# Redesigning a nanobody against a YokE-like PH domain-containing protein

The target was a YokE-like PH domain-containing protein from Enterococcus asini.

Target sequence, possibly a single domain: MENVTDFQQVFSPTQQFLLLQAYVDQVLTEAELLNFSLLETTDQVPVVFYSKGMLVITPAVDFDQFSHAFYPAKDLGLRQAQEKLEITASTGHWELAFQDEAEARQMKADLTYLLQQTAEQ

Starting nanobody, numbered sequentially along the chain: QWQLVESGGGLVQAGGSLRLSCTASGFTISRLLLGWYRQTAGNEREWVAFIFRYGRTDYADSVKGRFTISRDNAKNTVYLQMNSLKPEDTAVYYCAAFDVIRGRYSWGQGTPVTVSS

Co-folded model of the target and the binder:
Amino acid sequence: MENVTDFQQVFSPTQQFLLLQAYVDQVLTEAELLNFSLLETTDQVPVVFYSKGMLVITPAVDFDQFSHAFYPAKDLGLRQAQEKLEITASTGHWELAFQDEAEARQMKADLTYLLQQTAEQ
Amino acid sequence: QWQLVESGGGLVQAGGSLRLSCTASGFTISRLLLGWYRQTAGNEREWVAFIFRYGRTDYADSVKGRFTISRDNAKNTVYLQMNSLKPEDTAVYYCAAFDVIRGRYSWGQGTPVTVSS
């Protein structure tokens, strides 16, 4: 039965998150899945950082389908401002927020290391 | 074209176990999110379990610790091992496969499970 109604009922927040994670699993390679970060911007946009760069993910309204835009690591800048981390690319910008400056500083370091892995080798 | 066929349902006493199987034809499950849902008469389908491409699992609170989902990509089959069954587990069980990149999904026809007290 291909009943669109069964999937157009609003998934719970837990199910929506699981479907988003399934999308990441389907897009990234097995090697890339060993080291990535799935985060959410301050305006609730899902983003994935991994060795090649960043995906900005667009969920469908009913969360049964996803797509993304890709931003290569060389195009990304990270800048901390207090408890926030600003992400810039030639064609976009995004903001992450954390509990405090220490968490933002740690995340900036982690993402910088993750994005530079391919370029170092 | 895309087909999922469940088997393994039946009548079991409370406290017993059943293993459900679901075999796909017309497509390969290896990259997909797979799940089990269940439905009682007059109600919406209830999520039971998911298994991700690389083996991570997640469960509804009502079955956690008692049910185990697994996949065998070589046999194109997903399983649900149901232990410590309770009468409230009585339902028609459906497997599902989700391709969230292409927005495609498929359901099986369902396999009934009855747990008597």
């Amino acid at each position: 039965m291909e009943n669109v109604t069964d999937f157009q009922q609003v998934f719970s927040p837990t199910q929506q998150f699981l479907l988003l994670q399934a999308y990441v699993d389907q897009v990234l390679t097995e090697a890339e899945l060993l080291n990535f970060s799935l985060l959410e911007t301050t305006d609730q946009v899902p983003v994935v950082f991994y060795s090649k760069g960043m995906l900005v993910i667009t969920p469908a309204v009913d969360f049964d389908q996803f797509s993304h835009a890709f931003y290569p690591a060389k195009d990304l800048g990270l800048r901390q401002a207090q408890e926030k981390l600003e992400i810039t690319a030639s064609t976009g910008h995004w903001e992450l927020a954390f509990q405090d400056e220490a968490e933002a500083r740690q995340m900036k370091a982690d993402l910088t290391y993750l994005l530079q892995q391919t370029a170092e080798q | 074209q895309w087909q999922l066929v469940e088997s393994g349902g039946g009548l079991v006493q409370a406290g017993g176990s059943l293993r459900l199987s679901c075999t796909a034809s017309g497509f390969t499950i290896s990259r997909l999110l797979l799940g089990w849902y269940r439905q009682t008469a007059g109600n919406e389908r209830e999520w039971v379990a998911f298994i991700f491409r690389y083996g991570r699992t997640d469960y509804a609170d009502s079955v956690k610790g008692r049910f185990t989902i697994s996949r065998d990509n070589a046999k194109n089959t997903v399983y649900l091992q149901m232990n410590s069954l309770k009468p409230e587990d009585t339902a028609v069980y459906y497997c599902a496969a989700f391709d969230v990149i292409r927005g495609r999904y498929s359901w099986g026809q369902g396999t009934p499970v009855t747990v008597s007290s």

Every structure and binding effect described here was predicted by computation, not measured.

## Step 1: F98I

The F98I variant, modelled in complex with the target, was seemingly a stronger binder than the starting design. In the nanobody's third binding loop, CDR3, Phe98 had rested against the target's Phe7. The smaller, branched isoleucine met the target's Leu19 instead, and may have fitted that hydrophobic helix surface better. Although the binder's Arg53 lost a hydrogen bond to the backbone of target Asp25, F98I became the running best.

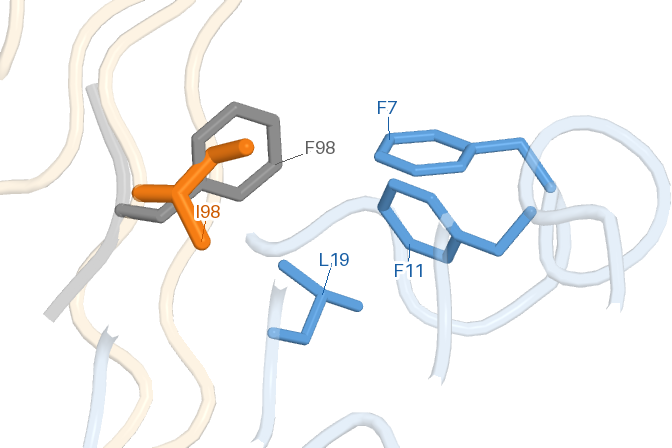
F98I, with the old side chain in gray, the new one in orange and target residues Phe7, Phe11 and Leu19 in blue. In every panel, a dashed line is a polar contact in that particular model; a bond that most other predictions lack is treated as absent in the text.

## Step 2: R102P

Next to the running best, the R102P variant was predicted to bind far worse. Arg102, in CDR3, had only grazed the target's Gln65, yet the variant could not be placed reliably on the target. Proline restricts the backbone and lacks an amide hydrogen, so it may have distorted the loop. Arginine stayed.

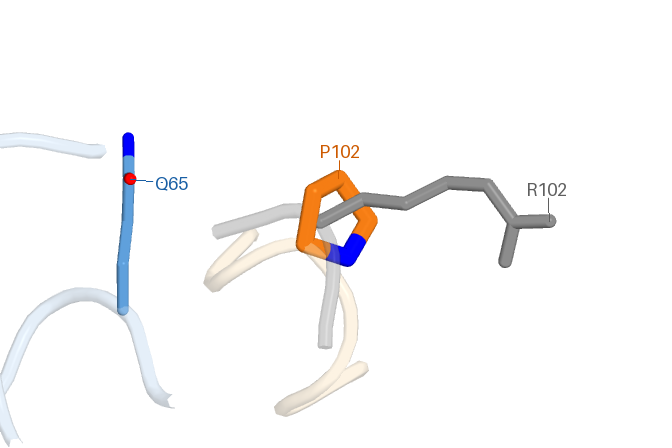
R102P, shown with the target's Gln65.

## Step 3: G103E/Y105R

All told, the G103E/Y105R variant was expected to bind much more weakly, and it was dropped. In CDR3, Gly103 had lain at the edge of the target's Thr5, Asp64 and Gln65, while Tyr105 pressed against its Phe7, Phe11 and Asp64. No dependable complex emerged for the variant. Glutamate near an aspartate, or arginine on an aromatic patch, could each have been costly, but their effects could not be separated.

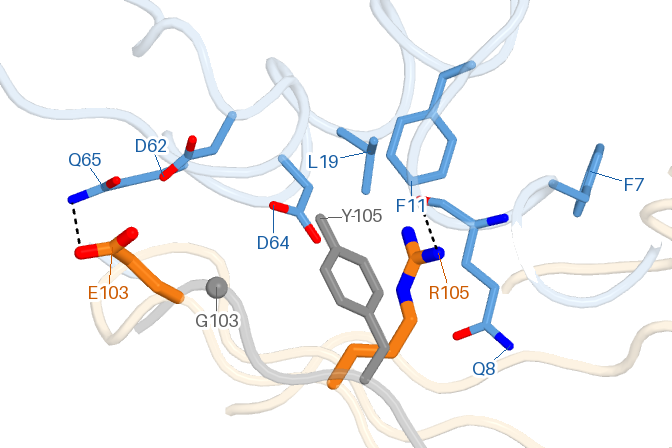
G103E/Y105R, with target residues including Phe7, Phe11, Asp64 and Gln65.

## Step 4: Y105V

Modelled with the target, the Y105V variant seemed about the same as a binder, and it was not kept. Valine held on to the target's Phe7 but gave up tyrosine's contacts with Phe11 and Asp64, suggesting that a large ring was not essential here.

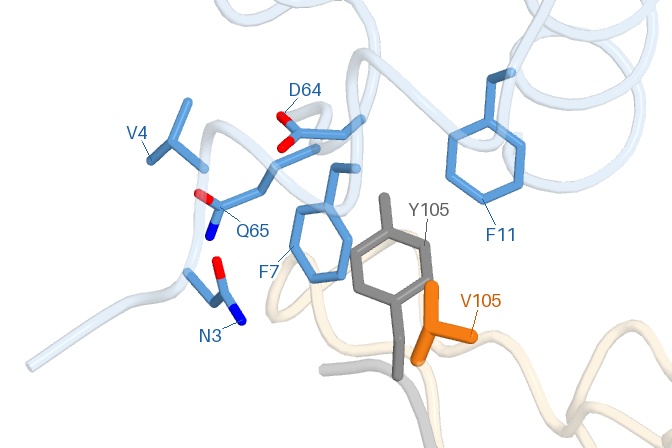
Y105V, with target residues including Phe7, Phe11 and Asp64.

## Step 5: V100W

Compared with the running best, V100W bound far worse in the prediction and was discarded. Val100, in CDR3, had nestled among the target's Leu19, Tyr23 and Phe66, with a backbone-to-backbone hydrogen bond to Phe66. With tryptophan, the model found no convincing arrangement, perhaps because the double ring was too large for that space.

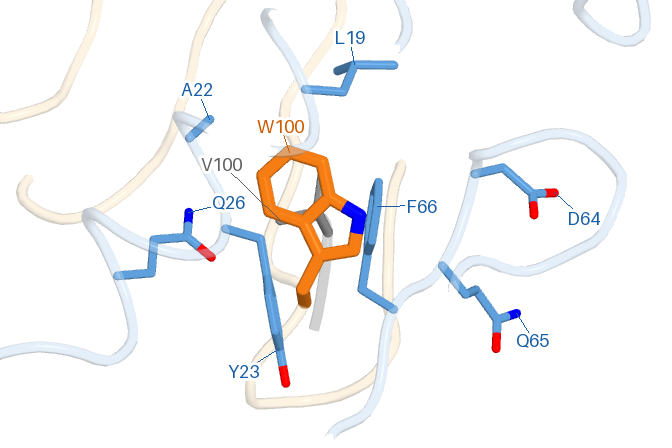
V100W, with target residues including Leu19, Tyr23 and Phe66.

## Step 6: D58A/Y105F

Overall, the D58A/Y105F variant was predicted to bind more strongly, and both replacements joined F98I in the running best. In CDR2, Ala58 touched the target's Leu18 as aspartate had, but without holding a charge against a hydrophobic side chain. Phe105 kept tyrosine's contacts with target Phe7, Phe11 and Asp64 and added Leu19. The binder's Arg56 also gained a salt bridge to target Asp25. Shedding polar groups may have suited this greasy surface, though neither replacement was tried alone.

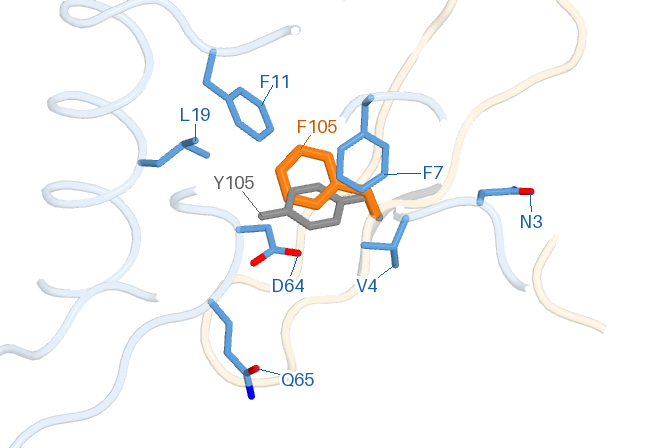
Y105F, with target residues including Phe7, Phe11, Leu19 and Asp64.

## Step 7: F52L

In the modelled complex, F52L appeared to be a weaker binder, so phenylalanine stayed. Phe52, in CDR2, had spanned Leu18, Gln21 and Ala22 on the target's helix, and leucine no longer reached Leu18. The binder's Tyr37 also lost a hydrogen bond to target Gln15. New packing by binder residues Leu33, Phe50 and Tyr54 apparently did not compensate.

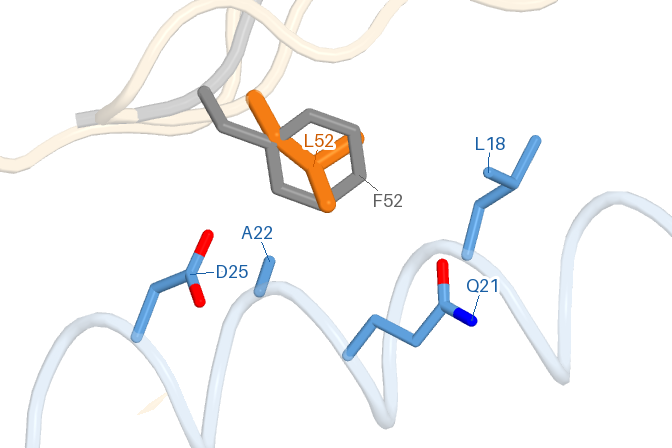
F52L, with the target's Leu18, Gln21, Ala22 and Asp25.

## Step 8: V100L

Next to the running best, the V100L variant was computed to bind better, and it was carried forward. Leucine preserved valine's contacts with the target's Leu19, Ala22, Tyr23 and Phe66, including the backbone hydrogen bond to Phe66. It also reached target Gln26 and Asp64, and its backbone hydrogen-bonded to Gln26.

Nearby, the binder's Ile98 gained a backbone hydrogen bond to the same glutamine, and its Ile101 met target Val27. One extra carbon seemingly filled the space well enough to outweigh two losses, the binder's Arg56 salt bridge and the contact between its Phe105 and target Leu19.

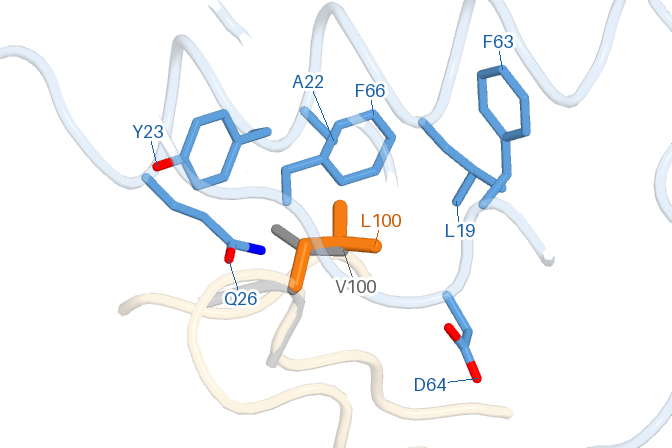
V100L, with target residues including Leu19, Tyr23, Gln26, Asp64 and Phe66.

## Step 9: F52Y/R53Y

All told, F52Y/R53Y was predicted to bind more weakly and was set aside. In CDR2, Tyr52 retained phenylalanine's contacts and added a hydrogen bond to the backbone of target Leu18. Arg53 had lain against target Asp25 and hydrogen-bonded to its backbone, whereas Tyr53 scarcely reached it. The binder's Arg31 picked up bonds to the target backbone at Asp25 and Leu28. Losing the arginine may have hurt, but so might burying a hydroxyl at position 52.

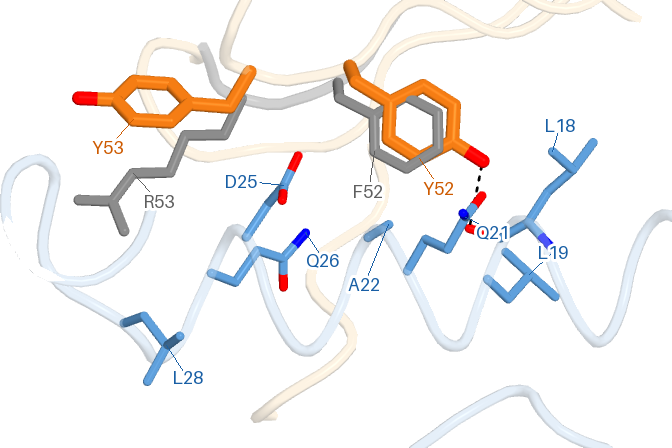
F52Y/R53Y, with target residues including Leu18, Gln21, Ala22 and Asp25.

## Step 10: I98L

The I98L variant, modelled on the target, was seemingly no different as a binder. Both residues hydrogen-bonded to the target's Gln26 through their backbone, which probably explained why exchanging these similar side chains mattered little. Isoleucine remained.

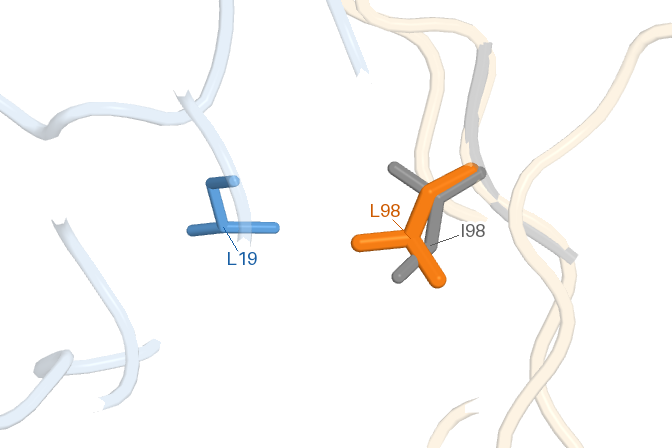
I98L, shown with the target's Leu19.

## Step 11: F105M

Against the running best, F105M was expected to bind about equally well, and it was not adopted. Phe105 by now touched the target's Phe11 and Asp64. Methionine kept only Phe11, while the binder's framework Arg45 came against target Phe7. As with valine earlier, the position seemed to tolerate a hydrophobic side chain without a ring.

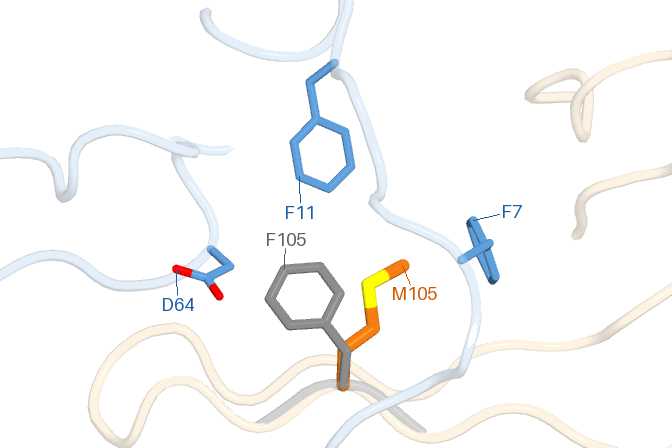
F105M, with the target's Phe7, Phe11 and Asp64.

## Step 12: L100T

On balance, the L100T variant was computed to bind more weakly, so leucine stayed. Threonine kept the backbone hydrogen bonds and added bonds to the target's Gln26 and the backbone of its Tyr23. However, it no longer packed against target Leu19, Ala22, Gln26 or Asp64. The binder's Asp99 gained a bond to Gln26, but its Ile98 and Ile101 lost the contacts that had arrived with leucine. Extra hydrogen bonds were apparently a poor trade for hydrophobic filling, perhaps because polar groups must give up water to form them.

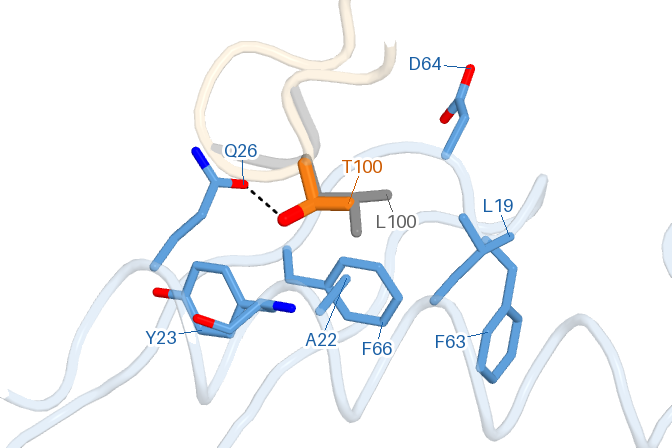
L100T, with target residues including Leu19, Ala22, Tyr23, Gln26 and Phe66.

## Step 13: L33A

Modelled in the complex, L33A looked like a much weaker binder and was dropped. The binder's Leu33, in CDR1, had covered the target's Ala22, which alanine hardly reached. Such a small target residue probably needed a longer partner to close the gap, and a new contact with it from the binder's Phe50 did not appear to be enough.

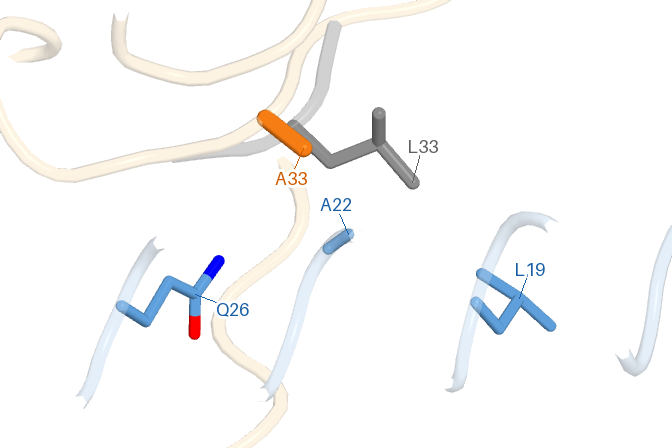
L33A, with the target's Leu19, Ala22 and Gln26.

## Step 14: F52I

Next to the running best, F52I was predicted to bind far worse, and it was not kept. Isoleucine lost the ring's packing against the target's Leu18, Gln21 and Ala22 and merely brushed Asp25. The binder's Phe105 also left target Phe11, although its Arg45 met Phe7. Isoleucine branches closer to the backbone than leucine, which may explain why it covered the helix even less well.

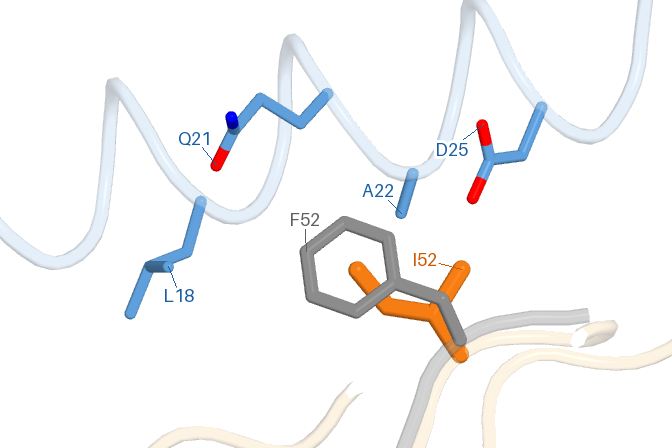
F52I, with the target's Leu18, Gln21, Ala22 and Asp25.

## Step 15: G103Y

All told, the G103Y variant was expected to bind much more weakly, so glycine stayed. Gly103 had only skimmed the target's Asp64 and Gln65. Tyrosine leaned on Gln65, but the backbone hydrogen bonds from binder Leu100 to target Phe66 and from binder Ile101 to target Gln65 disappeared. Glycine's small size or flexibility may have let CDR3 settle close enough to make them.

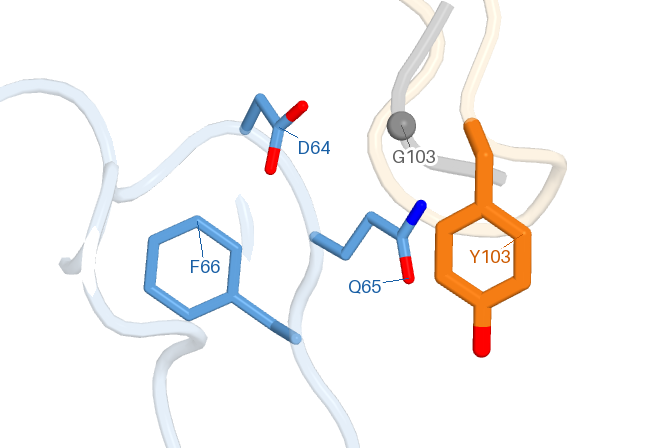
G103Y, with the target's Asp64, Gln65 and Phe66.

## Step 16: L33Y

The L33Y variant, modelled with the target, was seemingly a far weaker binder and was discarded. Where the binder's Leu33 had sat against target Ala22, tyrosine left no trustworthy complex to inspect. Taken with the alanine result, this suggested a space suited to a medium-sized hydrophobic residue.

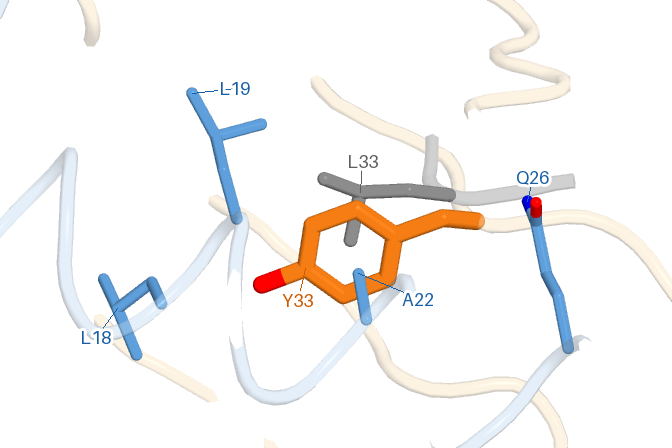
L33Y, with the target's Leu18, Leu19, Ala22 and Gln26.

## The final design: D58A/F98I/V100L/Y105F

The overall best was the design from step 8, carrying D58A/F98I/V100L/Y105F. It was predicted to bind far better than the starting nanobody, with moderate confidence in the modelled interface.

Final sequence: QWQLVESGGGLVQAGGSLRLSCTASGFTISRLLLGWYRQTAGNEREWVAFIFRYGRTAYADSVKGRFTISRDNAKNTVYLQMNSLKPEDTAVYYCAAIDLIRGRFSWGQGTPVTVSS

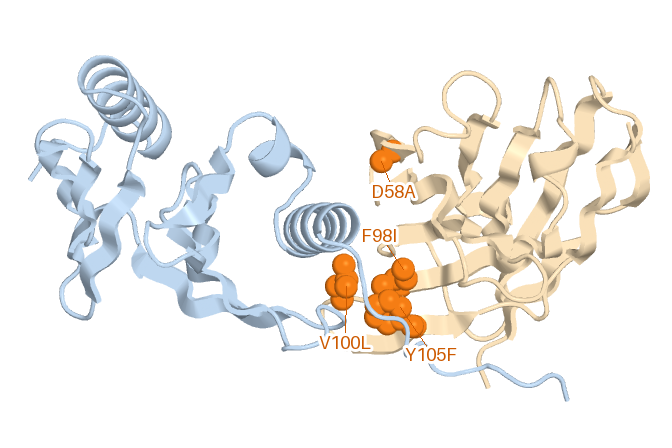
The whole final complex, with the target in pale blue, the binder in pale orange and the side chains of D58A/F98I/V100L/Y105F as orange spheres.

## What this target wanted from a binder

The predictions favored well-fitted hydrophobic side chains along the target's helix from Leu18 to Gln26. On the binder, that meant leucine at 100 between target Leu19, Tyr23 and Phe66, phenylalanine at 52 across Leu18, Gln21 and Ala22, and leucine at 33 over Ala22. Binder position 98 did better with isoleucine than phenylalanine, and leucine served about as well. Position 105 accepted several hydrophobic residues, and phenylalanine there was favored together with alanine at 58.

The predictions also favored keeping the binder's Arg102 and Gly103, probably to preserve the CDR3 shape that brought its backbone against target Gln65 and Phe66. They argued against proline at 102, bulk at 103, tryptophan or threonine at 100, branched aliphatic residues at 52, and a much smaller or larger side chain at 33.